A nanobody against a YqcC-like domain-containing protein

A lysine sits on a helix of the target, a YqcC-like domain-containing protein from Gammaproteobacteria, carrying a positive charge amid mostly hydrophobic neighbours. Around it, leucines and methionines form a patch that continues into a loop bearing prolines and a phenylalanine.

Target sequence: MSDAQQVSVLLEQINQEMVRIDLWQSTSPDKAALESSEPFCCDTLTFAQWLEFILLPKMQMLIDSNMPLPTEFLILPMAEESFKGVAQNTTPLLKLIAELDAQFNATIN

Starting nanobody sequence: QVQLVESGGALVQPGGSLRLSCAASGFTVLNYLMRWYRQAPGKEREWVAGMIGFFDTISYEDSVKGRFTISRDDARNTVYLQMNSLKPEDTAVYYCNVLLRRNYWGQGTQVTVSS

Folding the sequences together gives this model.
């Protein structure tokens, strides 16, 4: 399975897990919120909103466009911190995010 | 109103350099896939270079690697294509492209490499 195919599978699994544990929302934030210049849109979005409306669509655009995977993009620490306060069991979601991070760092070891 | 405006095309001798600019409006260049394409007379439009600023990822078509550099200026919301060591086969109309929900194109700028 190619690196892009593996990432595409992980993106679908993350989507499905977020839906399963009720972290996926049907209403998109407005355009200004989605175009924040702050890291992770931390001034306008929750981390779950950032995953759903920013990361997953932009990763899909990267894959669909045959662009190289990023090598300095790390998600797991922010996910772990952000999900400490939620009621849901986020352990399976965090495992998927860790697997995605591994794809970003495959060439670094 | 998404708009892309290319500039910088010129007639240049082989071995010369040019910098193309693509001034963008209606979206933030950093957040989307920005690409350069070119079309020579009688040929299909071909991809040249692309970048996604959000991920800091850049890719080039093989024949321009090492000679062309794509870059951006976020303050001016502008993408550049620095073209060095130009060859006659680089002669084409160069187009800026952004992928939003669909592809948007500029009007093109003519680059001619001739002695």
């Amino acid at each position: 399975m190619s690196d892009a195919q593996q990432v595409s599978v992980l993106l679908e699994q993350i989507n499905q897990e977020m839906v399963r544990i009720d972290l996926w929302q049907s209403t998109s934030p407005d355009k200004a919120a989605l175009e924040s210049s702050e890291p992770f849109c931390c001034d306008t979005l929750t981390f779950a909103q950032w995953l759903e409306f920013i990361l997953l669509p932009k990763m899909q655009m990267l894959i669909d466009s045959n662009m190289p995977l990023p090598t300095e993009f790390l998600i797991l620490p922010m996910a772990e911190e952000s999900f400490k306060g939620v009621a849901q069991n986020t352990t399976p979601l965090l495992k998927l995010i860790a697997e995605l991070d591994a794809q970003f760092n495959a060439t670094i070891n | 109103q998404v708009q892309l405006v290319e500039s910088g095309g010129a007639l240049v001798q082989p071995g010369g350099s040019l910098r193309l600019s693509c001034a963008a409006s209606g979206f933030t260049v950093l957040n989307y896939l920005m690409r350069w394409y070119r079309q020579a007379p009688g040929k299909e439009r071909e991809w040249v270079a692309g970048m996604i600023g959000f991920f800091d990822t850049i890719s080039y078509e093989d024949s321009v690697k090492g000679r062309f550099t794509i870059s951006r200026d976020d303050a001016r919301n502008t993408v550049y294509l620095q073209m060095n060591s130009l060859k006659p086969e680089d002669t084409a109309v160069y187009y800026c492209n952004v992928l939003l929900r669909r592809n948007y194109w500029g009007q093109g700028t003519q680059v001619t490499v001739s002695s």

Residues are numbered sequentially along each chain, not by an antibody scheme. All structures and changes in binding described here come from computation, and none has been measured.

The starting binder relies mostly on CDR2. Its F55 lies against target L55, K58, M59, L62, P70 and F73, while its F54 meets target I54, K58 and F73. Binder I52 rests on target M61, L62 and M67. Along the target's loop, binder T57 touches P70 and binder S59 touches M67 and P68. From CDR1, L33 meets target M61 and M67, and N31 makes a backbone hydrogen bond to the lysine, K58.

The first step makes M51Y+F55I in CDR2, and predicted affinity decreases. Binder M51 only grazes target M67, whereas F55 spans the hydrophobic patch. The variant has no reliable modelled position on the target. Losing the broad aromatic ring is a plausible cause, but a bulky tyrosine at 51 could also contribute.

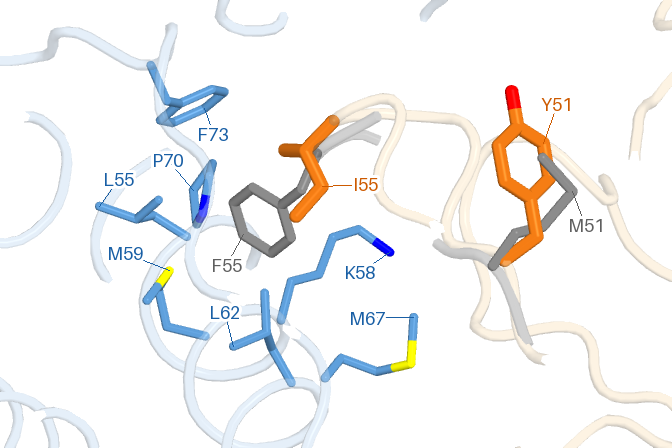
F55I+M51Y laid onto the earlier pose beside target K58, L62, M67 and F73, with old side chains gray, new ones orange and target residues blue. Each close-up shows one of several predicted models, with close polar atoms joined by dashes; the text follows the consensus of the predictions, so the two can differ.

With Y32V in CDR1, predicted affinity decreases relative to the start. The tyrosine lightly brushes target E35, K58 and M61, and the valine variant cannot be placed with confidence. Such faint contacts explain little, though a short, branched side chain may support the loop less well.

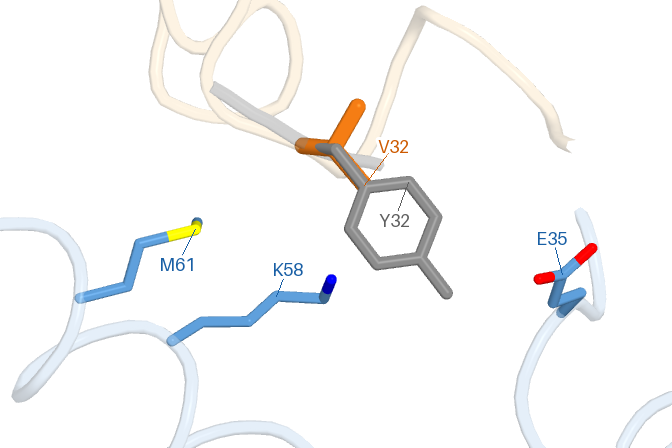
Y32V laid onto the earlier pose, near target E35, K58 and M61.

Next comes G50L+F55L+I58M, all in CDR2, and predicted affinity decreases. Binder G50 and I58 skim target M67, with I58 also near P68. Leucine keeps position 55 hydrophobic but offers less surface, and a side chain at 50 may crowd its neighbours. The pose is uncertain, and these effects cannot be separated.

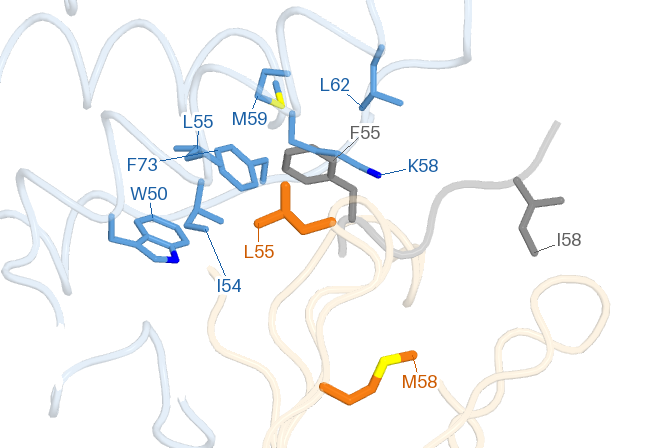
F55L+I58M, with target W50, L55, K58, M59, L62 and F73.

Y32E+F54I changes CDR1 and CDR2 together, and predicted affinity increases greatly. Binder E32 forms a salt bridge with target K58, which the tyrosine hardly reached. The binder's new I54 stays against K58 but gives up target I54 and F73. Elsewhere, binder T57 gains target L62 and binder L99 gains target M61, while N31 loses its hydrogen bond and I52 loosens from target M61 and L62. Pairing the lysine with a negative charge is the likeliest explanation, although neither edit is tried alone. Both carry forward in the best design so far.

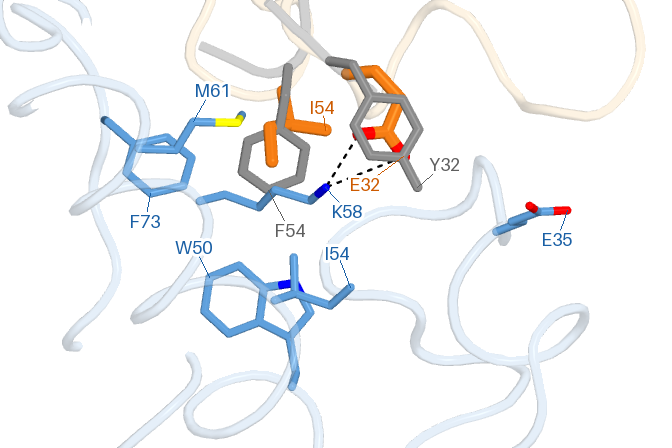
F54I+Y32E, with target E35, I54, K58, M61 and F73.

Predicted affinity decreases with S59T in CDR2. Serine and threonine both lie against target M67 and P68, so the contacts do not account for the difference. There may be little room for an added methyl group beside this loop.

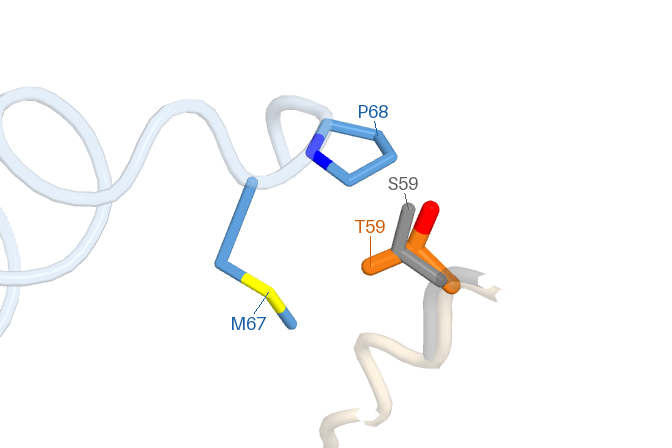
S59T beside target M67 and P68.

I52M+F55W+L99K leaves predicted affinity about the same. Binder M52 settles against target K58 and L62, which isoleucine only brushed, and W55 keeps the phenylalanine's partners except F73. In CDR3, K99 meets target M61 as leucine did, while binder T57 loses target L62. Another aromatic residue thus seems acceptable at 55, at least in this company. The edits are not kept.

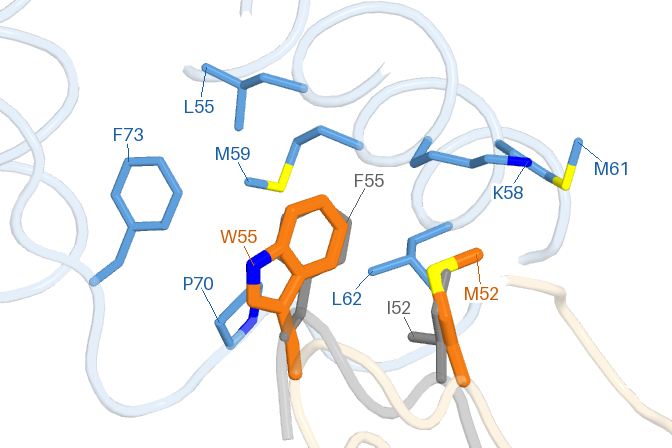
F55W+I52M, with target L55, K58, M59, L62, P70 and F73.

After M51L+I54E+F55I in CDR2, predicted affinity decreases sharply. Beforehand, binder M51 is marginal to the interface, I54 rests on target K58 and F55 covers the patch; afterwards, no dependable pose emerges. Removing the ring while putting a charge beside a hydrophobic surface could be costly, but no single edit can be blamed.

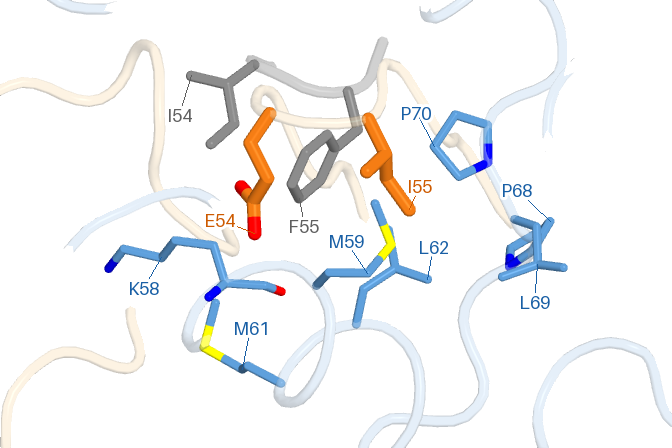
F55I+I54E laid onto the earlier pose, near target K58, M59, L62 and P70.

G26R, in CDR1, makes no clear difference to predicted affinity and is set aside. Glycine and arginine both make a backbone hydrogen bond to target K31, which suggests that the side chain matters little to this contact.

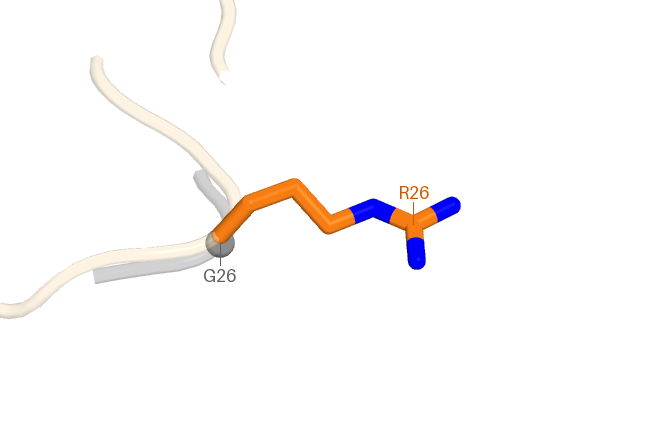
G26R, with no target residue close enough to be drawn.

Under I52F+T57L in CDR2, predicted affinity holds roughly steady. Binder F52 gains firmer contact with target K58 and L62, while L57 keeps L62 but leaves M67 and P68. Binder N31 gains a hydrogen bond to the backbone of target E35, and binder W47 reaches target M67. Against that, the binder's G26 loses its hydrogen bond, its L33 loses target M61 and its F55 loses target L62. The gains and losses may cancel, and the pair is not retained.

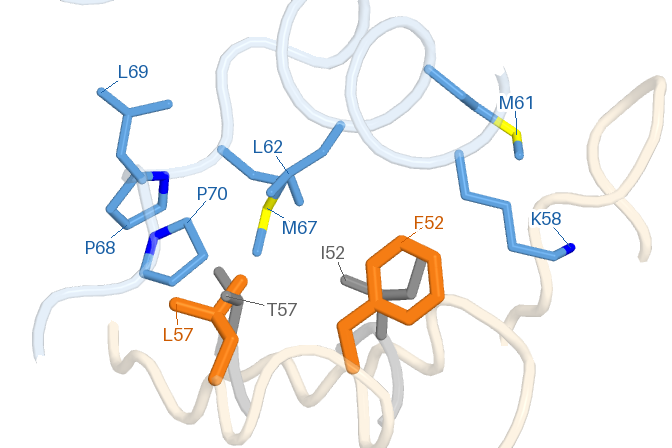
T57L+I52F, with target K58, M61, L62, M67 and P68.

The next step combines T28N in CDR1 with G50F+I52D in CDR2, and predicted affinity decreases steeply. The original residues make only glancing contact: T28 with target E35, G50 with M67, and I52 with K58, M61 and L62. The variant's placement is unresolved. A ring at 50 may not fit, and aspartate at 52 would be poorly solvated against methionine and leucine, though neither idea is tested separately.

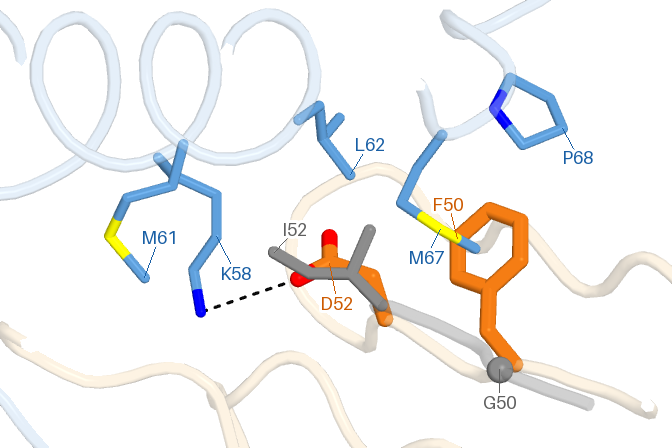
G50F+I52D, with target K58, M61, L62, M67 and P68.

Predicted affinity increases with I52F+I54M+L99K. Binder M54 reaches target W50, I54 and L55 as well as K58, the isoleucine's only partner. Binder F52 closes onto target K58 and L62, and K99 preserves the CDR3 contact with target M61. Binder N31 regains its backbone hydrogen bond to K58, while T57 loses target L62. Since I52F and L99K each appeared in neutral combinations, the reach of the flexible methionine is an attractive explanation, but it is not isolated. All three edits join the best design so far.

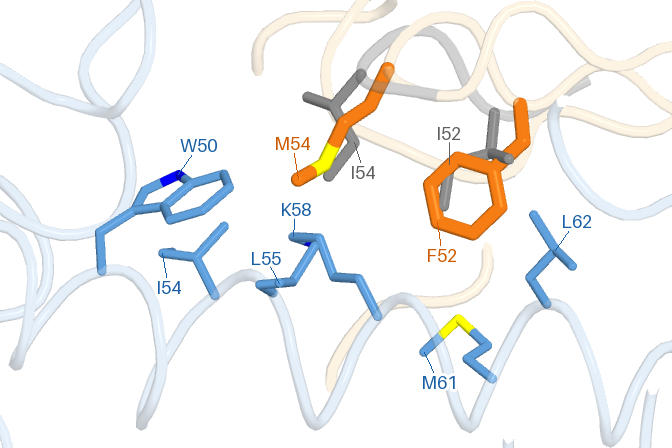
I54M+I52F, with target W50, I54, L55, K58, M61 and L62.

When L33I+F52S is made across CDR1 and CDR2, predicted affinity decreases. Binder I33 keeps target M61 and trades M67 for L62. The small, polar S52 scarcely reaches target L62 and M67, where phenylalanine pressed against K58 and L62. Lost hydrophobic cover probably outweighs a new hydrogen bond from binder T57 to the backbone of target P68, although L33I may share responsibility.

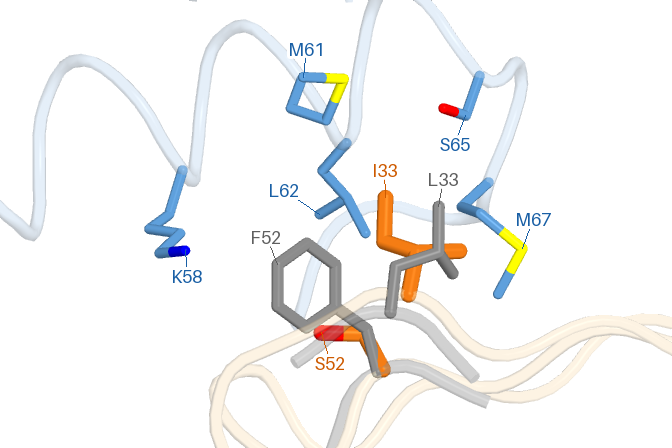
L33I+F52S, with target K58, M61, L62, S65 and M67.

L100I in CDR3 leaves predicted affinity essentially unchanged and is not adopted. Either isomer only skims target M61. Binder M54 loses target W50 in this variant, hinting that this particular contact is dispensable.

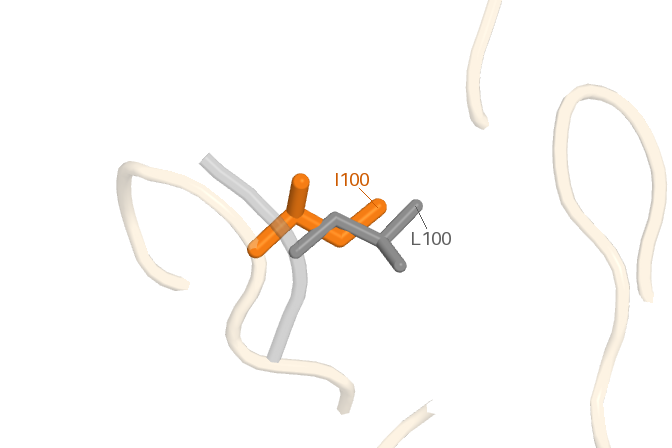
L100I, with no target residue near enough to show.

With L33F+G50D+F55N, spanning CDR1 and CDR2, predicted affinity decreases greatly, and no convincing complex is found. The edits enlarge a residue lying on target M61 and M67, put a charge near M67, and replace the central ring with a polar amide. Each could suit this hydrophobic surface poorly.

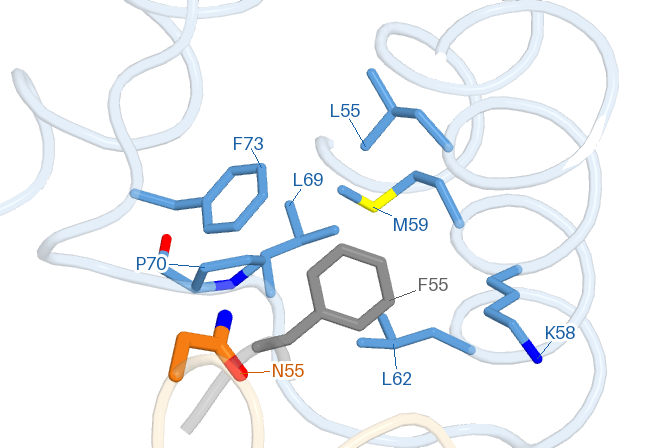
F55N laid onto the earlier pose, among target L55, K58, M59, L62, P70 and F73.

E32F alters CDR1 alone, and predicted affinity decreases. The salt bridge to target K58 disappears, and the ring lies against target E35 and S36 instead. Binder N31 gains a hydrogen bond to the backbone of target E38, and binder M54 and R101 reach target F40 and K31, respectively. These additions do not make up the loss, which supports the inference that the charge pair is valuable.

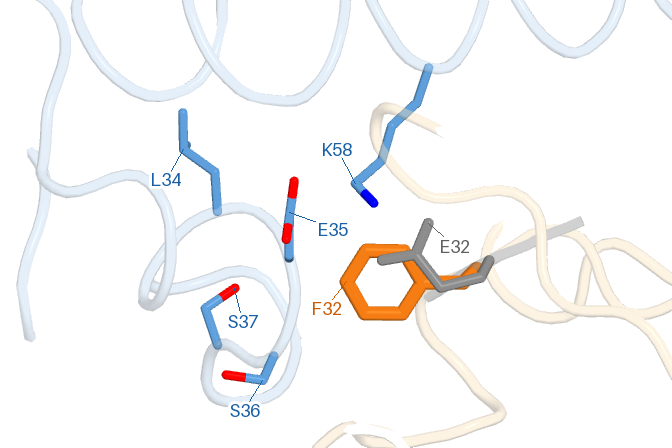
E32F, with target L34, E35, S36, S37 and K58.

L30E follows, also in CDR1, and predicted affinity increases. Neither leucine nor glutamate holds a steady contact with the target, and binder N31 loses its backbone hydrogen bond to target K58, so the contacts do not explain the gain. An effect on the loop's shape or solvation is possible. The edit is carried into the best design so far.

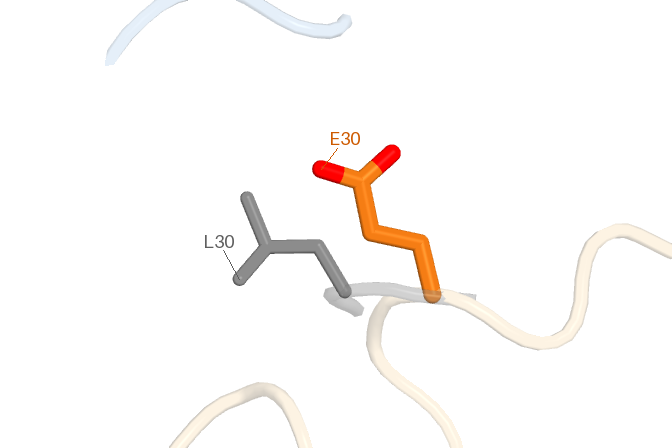
L30E, with no target residue within drawing range.

Predicted affinity decreases sharply with F55V in CDR2. Phenylalanine stretches from target L55, K58, M59 and L62 on the helix to P70 and F73 on the loop, while the valine variant has no trustworthy pose. This lone edit suggests that hydrophobicity is not enough here, and that the side chain needs the size to bridge helix and loop.

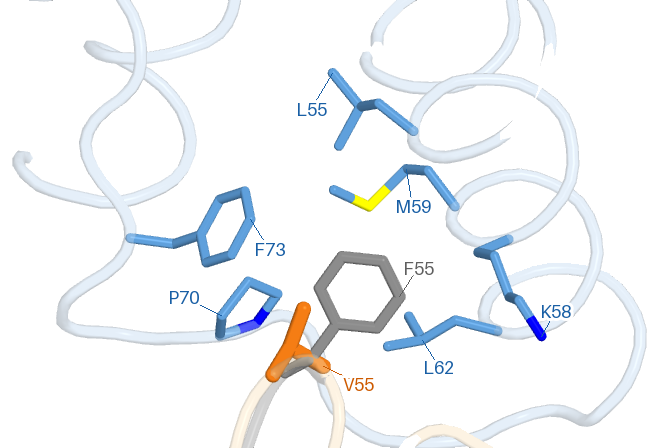
F55V laid onto the earlier pose, among target L55, K58, M59, L62, P70 and F73.

S59Y, in CDR2, brings a large decrease in predicted affinity. Serine fits against target M67 and P68, but with tyrosine the binder cannot be reliably positioned. Together with the milder loss from threonine, this points to a tight space that penalizes added bulk.

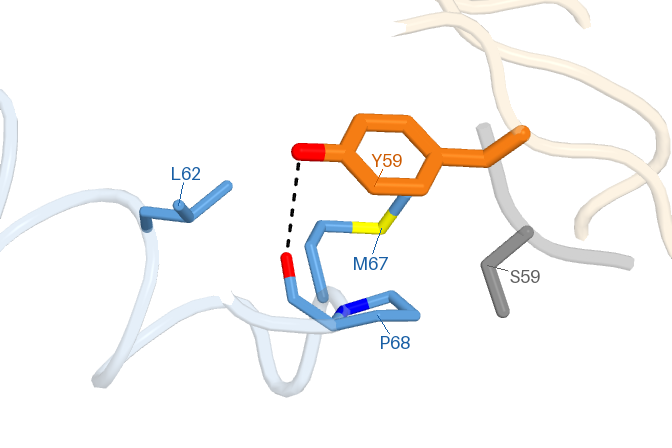
S59Y, with target L62, M67 and P68.

The best design overall carries L30E+Y32E+I52F+F54M+L99K. Its predicted affinity is far higher than that of the starting nanobody, and its interface is modelled with confidence.

Final sequence: QVQLVESGGALVQPGGSLRLSCAASGFTVENELMRWYRQAPGKEREWVAGMFGMFDTISYEDSVKGRFTISRDDARNTVYLQMNSLKPEDTAVYYCNVKLRRNYWGQGTQVTVSS

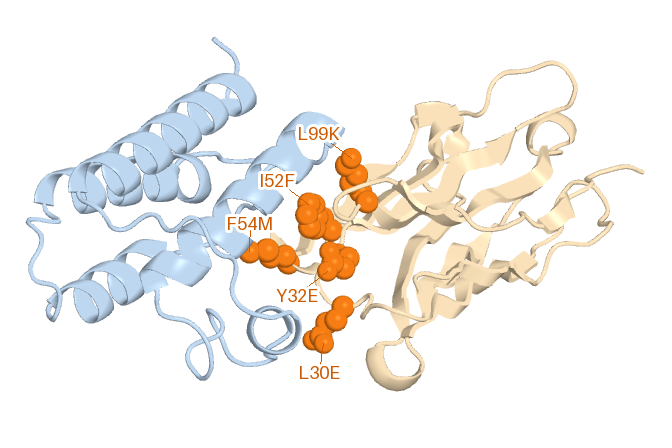
The whole final complex, with the target pale blue, the binder pale orange and side chains that differ from the start as orange spheres.

The predictions favor a binder that covers the hydrophobic patch and offers target K58 a negative charge. At the centre, binder position 55 wants a large aromatic side chain: phenylalanine serves, tryptophan appears tolerated, and every variant with something smaller loses predicted affinity. Glutamate at 32 pairs with the lysine's charged tip. Phenylalanine at 52 and methionine at 54 also lie against that lysine, with F52 extending to target M61 and L62 and M54 to target W50, I54 and L55, although their individual contributions remain uncertain.

Around this core, the favored binder keeps L33 on target M61 and M67, T57 on target P68 and P70, and a small serine at 59 on target M67 and P68. Either leucine or lysine at 99 can meet target M61, and glutamate at 30 is favored without a steady contact. The predictions argue against shrinking 55, replacing the acid at 32 with a hydrophobic residue, or enlarging 59. More tentatively, because those edits come only in combinations, they also discourage small polar or acidic residues at 52 and replacing the glycine at 50.